The starting design was a nanobody (VHH) directed at an anti-sigma factor from Peptoniphilaceae. Its structures and all effects on binding came from a structure prediction model and should be read as plausible estimates, not measurements.

Target sequence: MEKISLKIPANAKYFSSVRLFLSGILTGMNFDIEKIEDLKMALSECLNVALKLECEEIIEIEFAISGNQIKIKIGNICEKETDFSEEISLPLKIVECLVDKCEMEDENLIITAEV

Starting nanobody, numbered sequentially: EVQLVESGGGVVQPGRSLRLSCAASGFTISDYIMHWVRQAPGKGLEWIGNIWPGGRLHYNPSLKSLVTISRDDSTNTLYLQMNSLRAEDTAIYYCARDADVEIDGRTVLEYSWGKGTLVTVSS

Here is the predicted structure of the unmutated complex.
């Protein structure tokens, strides 16, 4: 299992760079092009959620790569007492459509895709 | 002012096709990721699919064989073609502009939504 971590300022102007980095990782795996593009879309929506719910000025992204699987962990996502479920509901539903698993754990949004 | 106006809804019989339109104003539709989303009575939002500025399409896998998204840049209009409609396709259909950050360097943090158009599939 290989892990690669990125740390970016909590600013949307860096999101295209993160997508480009993901594209580079995925070229070395056996995903078809449609799945690659779907993962990039899912990552974009995860980053939108992280930006809306960040409690620090940093977004951390970790790619965990093992054989047939990539797991992407995006943080730090604070669960605030104010429930903005409608504002983050659509991004999360998009992600759920496009990846094999989407979960929230320990202030991180985690998405999993298998070849 | 950003506005999205859906049209083309109504009552339609099962098995028929329907094409919905979303007229956009206040921005250039081809510069943004644009979505179709629906909400059946008493249910949560269901994402249908989107189109990216370059024309790349993404669909909800459960709906992919039933719908087609397209865009007419000359009329600034987004379309949803739905085929073989079923009673479970009864819903309010919305178009939405994504919180997209890749176009012209602008950062948009919130989705912009239309008011929706009702489609009722009923015999």
């Amino acid at each position: 299992m290989e892990k690669i971590s990125l740390k970016i300022p909590a600013n949307a102007k860096y999101f295209s760079s993160v997508r480009l980095f993901l594209s580079g990782i995925l070229t070395g795996m056996n995903f078809d092009i449609e799945k690659i593009e779907d993962l990039k879309m899912a990552l974009s929506e995860c980053l939108n959620v992280a930006l809306k719910l960040e409690c620090e000025e940093i977004i951390e992204i970790e790619f965990a790569i093992s054989g047939n699987q990539i797991k992407i962990k995006i943080g730090n996502i604070c669960e605030k007492e104010t429930d903005f479920s409608e504002e983050i509901s659509l991004p999360l539903k998009i992600v759920e459509c496009l990846v094999d698993k989407c979960e929230m754990e320990d202030e991180n949004l985690i998405i999993t895709a298998e070849v | 002012e950003v506005q999205l106006v859906e049209s083309g809804g109504g009552v339609v019989q099962p098995g028929r096709s329907l094409r919905l339109s979303c007229a956009a104003s206040g921005f250039t539709i081809s510069d943004y990721i644009m979505h179709w989303v629906r909400q059946a009575p008493g249910k949560g939002l269901e994402w249908i699919g989107n189109i990216w500025p370059g024309g790349r399409l993404h669909y909800n896998p459960s709906l992919k064989s039933l719908v087609t998204i397209s865009r007419d840049d000359s009329t600034n209009t987004l379309y949803l073609q739905m085929n073989s409609l079923r009673a479970e396709d009864t819903a309010i259909y919305y178009c939405a502009r994504d919180a997209d950050v890749e176009i012209d360097g602008r950062t948009v943090l919130e989705y912009s939504w239309g008011k929706g158009t009702l489609v009722t599939v009923s015999s």

Framework residues V37, W47, N60, P61 and W113 covered a hydrophobic helical patch formed by target L90, I94, C97 and L98, and framework K64 paired with target E34. CDR2 rested against target R19, E37 and M41. In CDR3, Y111 lay on target L90 and P91 and hydrogen-bonded to E45, while binder D98 and E110 sat near like charges, target E45 and E87 respectively.

## Variant 1: E102I

The CDR3 substitution E102I left predicted binding unchanged. Glutamate had formed a salt bridge with target R19, whereas isoleucine found no stable partner, suggesting that the bridge contributed little.

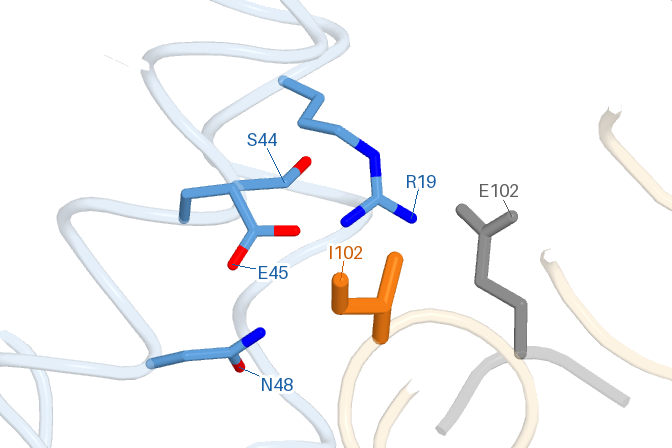
E102I, with the old side chain (gray) overlaid on the pose of the new (orange), beside target R19, S44, E45 and N48 (blue). In every panel, a dashed line is a polar contact in that particular model; a bond that most other predictions lack is treated as absent in the text.

## Variant 2: W52M + E102D

W52M + E102D scored level with the baseline. In CDR2, tryptophan had covered target R19 and M41; methionine only grazed M41, and the shorter aspartate at 102 lost the bridge to R19. Binder I33 moved against target M41, possibly compensating.

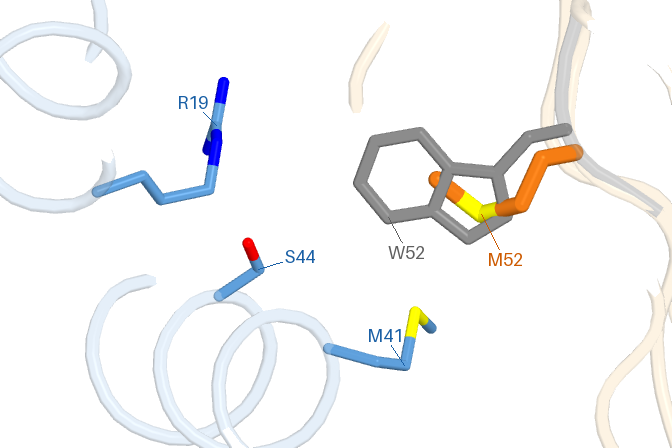
W52M near target R19, M41 and S44.

## Variant 3: V101F

V101F brought neither a predicted gain nor a loss. The CDR3 valine had leaned on target F15, but the larger aromatic ring made no lasting contact in its place.

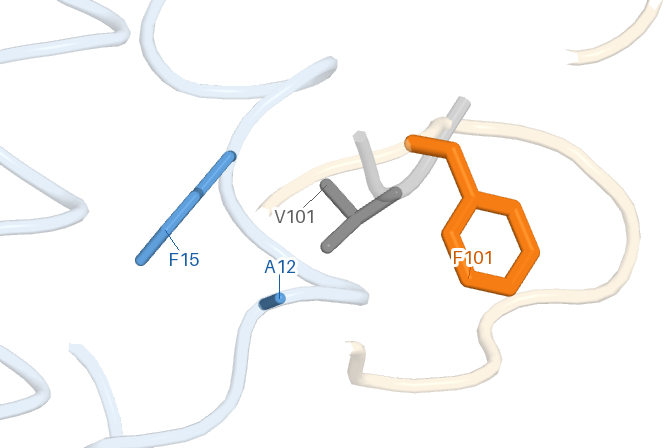
V101F with target A12 and F15.

## Variant 4: T107L

Predicted binding was unaffected by T107L in CDR3. A faint contact with target A12 disappeared, as did the hydrogen bond from the binder's L109 backbone to target K52. Neither appeared essential in this setting.

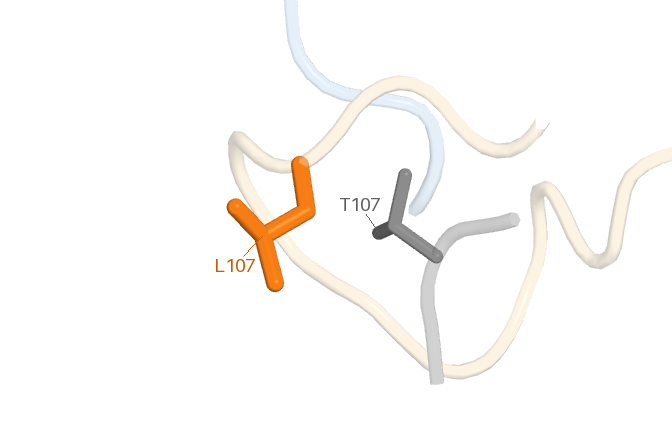
T107L, with the old binder overlaid on the new pose and no target residue near enough to draw.

## Variant 5: R56N

R56N was neutral by the score. The shorter CDR2 side chain largely withdrew from target E37, and binder E102 lost its salt bridge. Binder T107 gained a backbone hydrogen bond with target A12 and binder L109 met target N48, perhaps offsetting the losses.

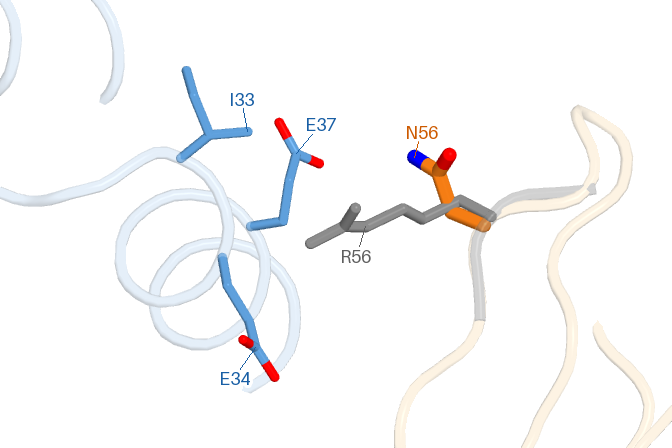
R56N beside target I33, E34 and E37.

## Variant 6: V101L

V101L made no appreciable difference to predicted binding. Leucine gave up valine's contact with target F15 and merely brushed A12, while framework L45 reached target E86. Neither enlargement at 101 had produced firmer local packing.

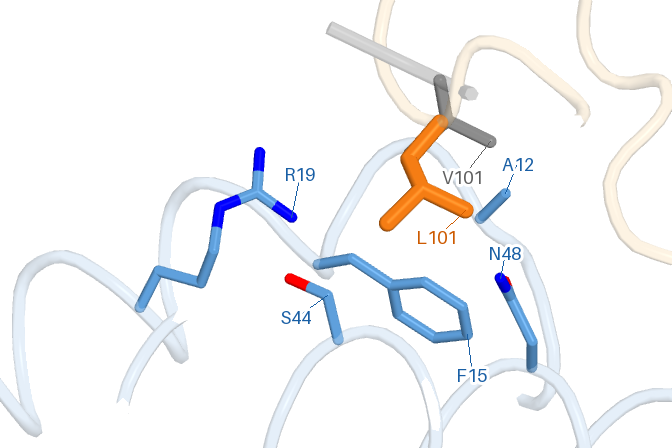
V101L among target A12, F15, R19, S44 and N48.

## Variant 7: H58D

H58D was predicted to impair binding. The CDR2 histidine had rested on target E37 and M41; aspartate lost that packing and placed a carboxylate near target D38. Repulsion on this acidic stretch probably added to the cost, which new CDR3 contacts, including a salt bridge from R106 to target E54, did not recover.

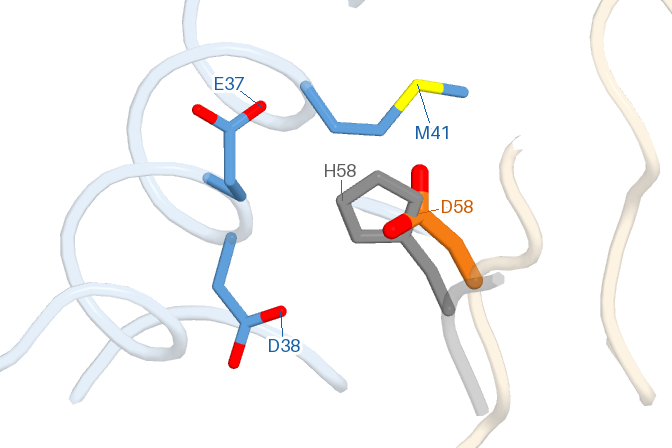
H58D with target E37, D38 and M41.

## Variant 8: Y111H

Y111H caused a large predicted loss. Histidine still touched target L90 but lost tyrosine's packing against P91 and its hydrogen bond to E45. A smaller, more polar ring seemed poorly suited to this edge of the hydrophobic patch.

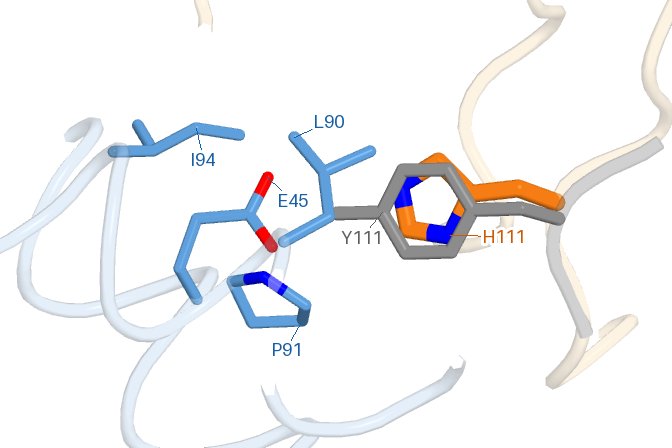
Y111H near target E45, L90, P91 and I94.

## Variant 9: R56H + Y111F

With R56H + Y111F, predicted binding held steady. Phenylalanine retained target L90 and P91 without bonding to E45, and H56 left target E37. The hydrophobic ring at 111 therefore seemed more important than its hydroxyl, although the second substitution and new salt bridges from binder R106 to target E54 and E57 complicated that inference.

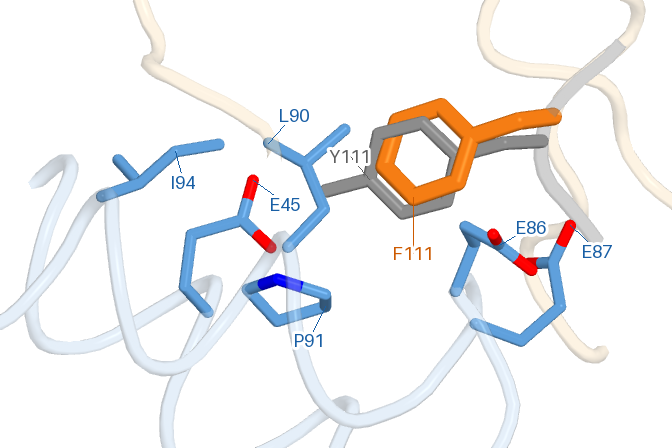
Y111F amid target E45, E87, L90, P91 and I94.

## Variant 10: Y111N

Y111N was inferior by the score. The residue now lay against target E87 and bonded to it through its backbone, abandoning E45, L90 and P91; binder L109 also lost its bond to target K52. As with histidine, the likely cause was reduced hydrophobic coverage, though the contacts did not explain why histidine fared worse.

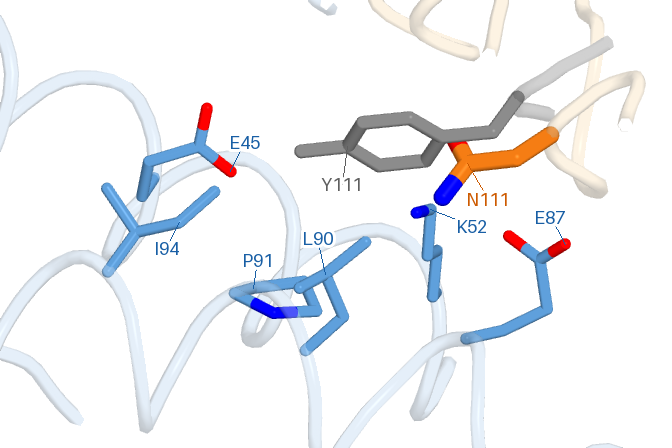
Y111N with target E45, K52, E87, L90 and P91.

## Variant 11: R56Y + I103E

R56Y + I103E was predicted to strengthen binding and became the baseline. Tyrosine lay against target E37 as arginine had, and CDR3 position 103 had no stable contact before or after. Nearby, the backbones of binder D104 and G105 gained hydrogen bonds to target N11 and A12, while E102 lost its bridge to target R19 and L109 its bond to target K52. A reseated CDR3 may have helped, but neither substitution could be credited alone.

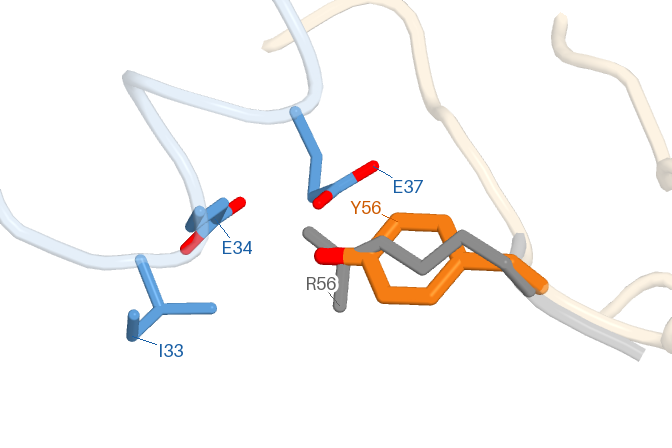
R56Y beside target I33, E34 and E37.

## Variant 12: R106W

Predicted binding was reduced by R106W. The CDR3 arginine had lightly touched target A10, N11, L51 and E57; tryptophan grazed only N11. The new backbone bonds from binder D104 and G105 vanished, suggesting that a bulky, uncharged ring unsettled the loop.

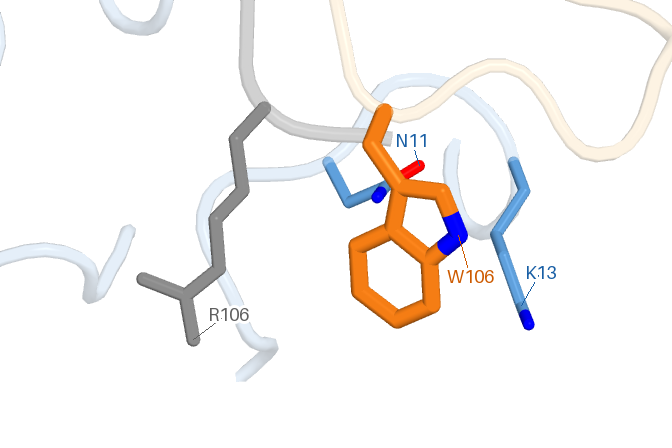
R106W near target N11 and K13, with the old binder overlaid on the new pose.

## Variant 13: N50L

N50L, in CDR2, was predicted to weaken binding. Leucine engaged target M41 more fully than asparagine had, but binder H58 exchanged its hydrogen bond to the backbone of target E37 for one to D38. Binder L45 and V101 also parted from target K93 and L51. The local packing may have come at the expense of the wider fit.

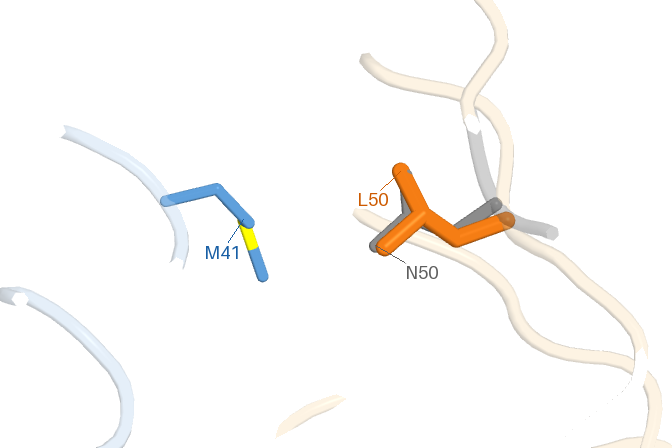
N50L next to target M41.

## Variant 14: D98G

D98G left predicted binding about where it was. Glycine removed the CDR3 carboxylate near target E45 but offered no contact, and binder D104 lost its bond to target N11. Lost contacts or added flexibility may have cancelled any relief of repulsion.

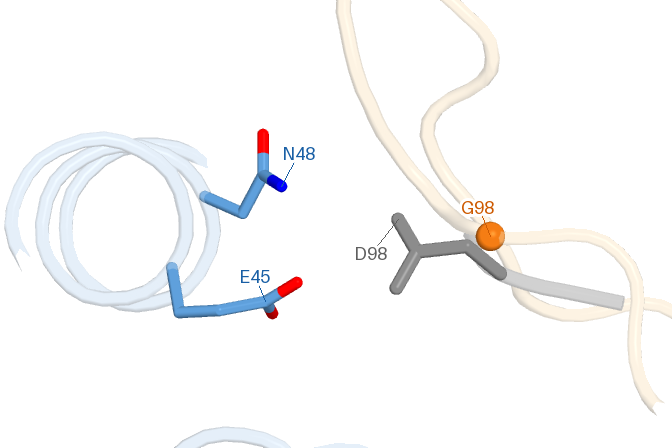
D98G with target E45 and N48.

## Variant 15: D98L

D98L gave a predicted gain and was carried forward. Leucine likewise removed the charge, while lightly touching target E45 and N48. Binder R106 settled against target N11 and T107 formed backbone hydrogen bonds with target N11 and A12, although binder V101 lost its packing. Given the glycine result, the benefit probably required some nonpolar bulk as well as neutrality.

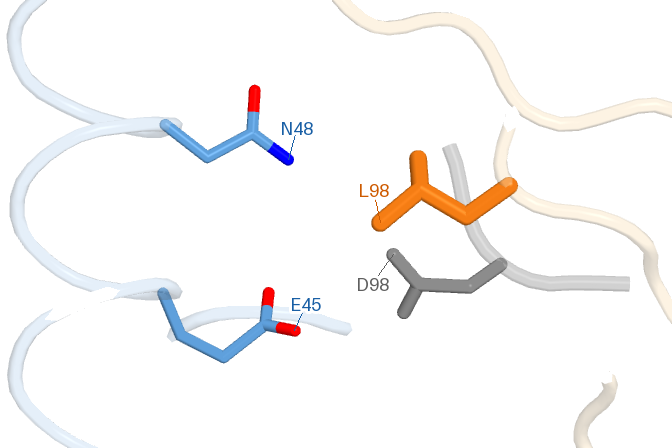
D98L with target E45 and N48.

## Variant 16: I29V

I29V matched the new baseline by the score. Neither residue at this CDR1 position made a persistent contact with the target, consistent with the small effect of trimming one carbon.

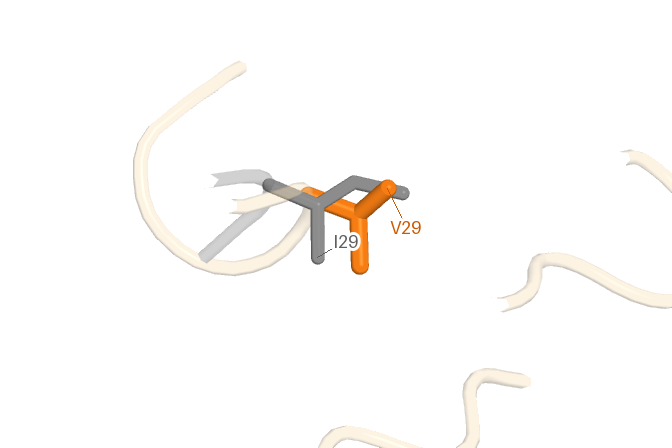
I29V, with no target residue close enough to draw.

## Variant 17: L98Y

A predicted loss followed the binder substitution L98Y. Tyrosine hydrogen-bonded to target E45 and N48, which leucine had only brushed, but framework V37 and W47 lost contact with target L90. The larger side chain may have shifted the framework on the hydrophobic patch, costing more than the polar bonds returned.

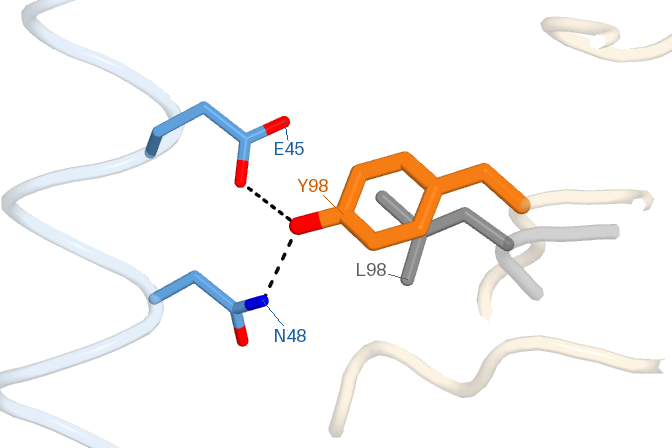
Binder L98Y beside target E45 and N48.

## Variant 18: L109Q

L109Q was predicted to improve binding and was retained. This CDR3 residue kept its packing against target A12 and F15 and its backbone bond to K52, but no longer contacted N48. An amide may suit these partly polar surroundings, although the contacts did not account for the gain.

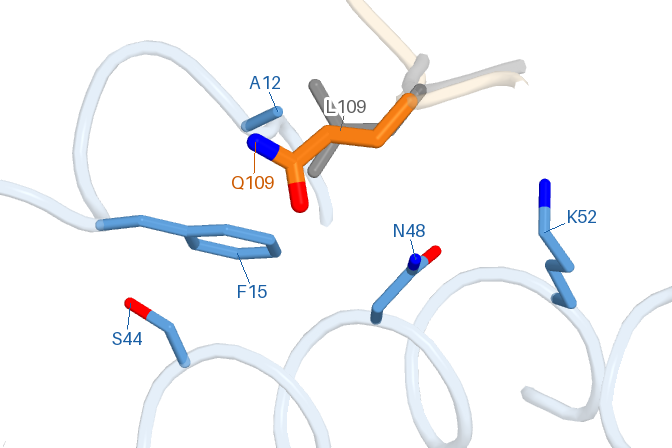
L109Q among target A12, F15, S44, N48 and K52.

## The resulting design

The best design carried R56Y + D98L + I103E + L109Q. It was far superior to the start by the score, and its interface was modelled with confidence.

Final sequence: EVQLVESGGGVVQPGRSLRLSCAASGFTISDYIMHWVRQAPGKGLEWIGNIWPGGYLHYNPSLKSLVTISRDDSTNTLYLQMNSLRAEDTAIYYCARLADVEEDGRTVQEYSWGKGTLVTVSS

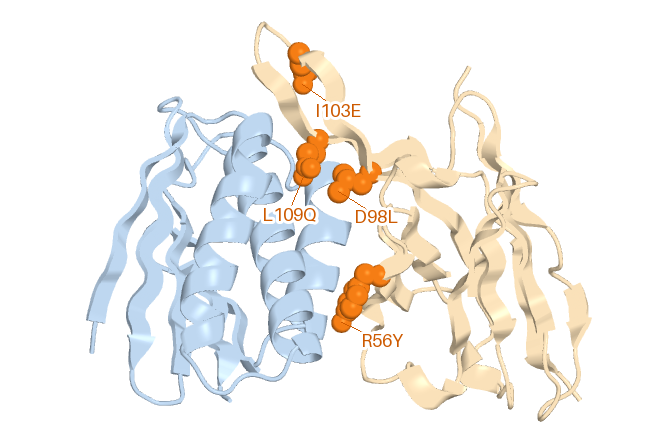
The whole final complex, with the target pale blue, the binder pale orange and side chains that differ from the start as orange spheres.

For this target, the predictions favored keeping the helix around target L90 covered by binder V37, W47, W113 and a large hydrophobic ring at 111, whether tyrosine or, apparently, phenylalanine. Binder W52, Y56 and H58 covered target E37 and M41, with K64 pairing with target E34. They also favored a moderate nonpolar side chain at binder 98, glutamine at 109, and a CDR3 anchored by backbone bonds to target N11 and A12, with R106 reaching target E54. They disfavored smaller polar residues at binder 111, aspartate at 58, tryptophan at 106, and leucine at 50 or tyrosine at 98, both of which added local contacts while disturbing others.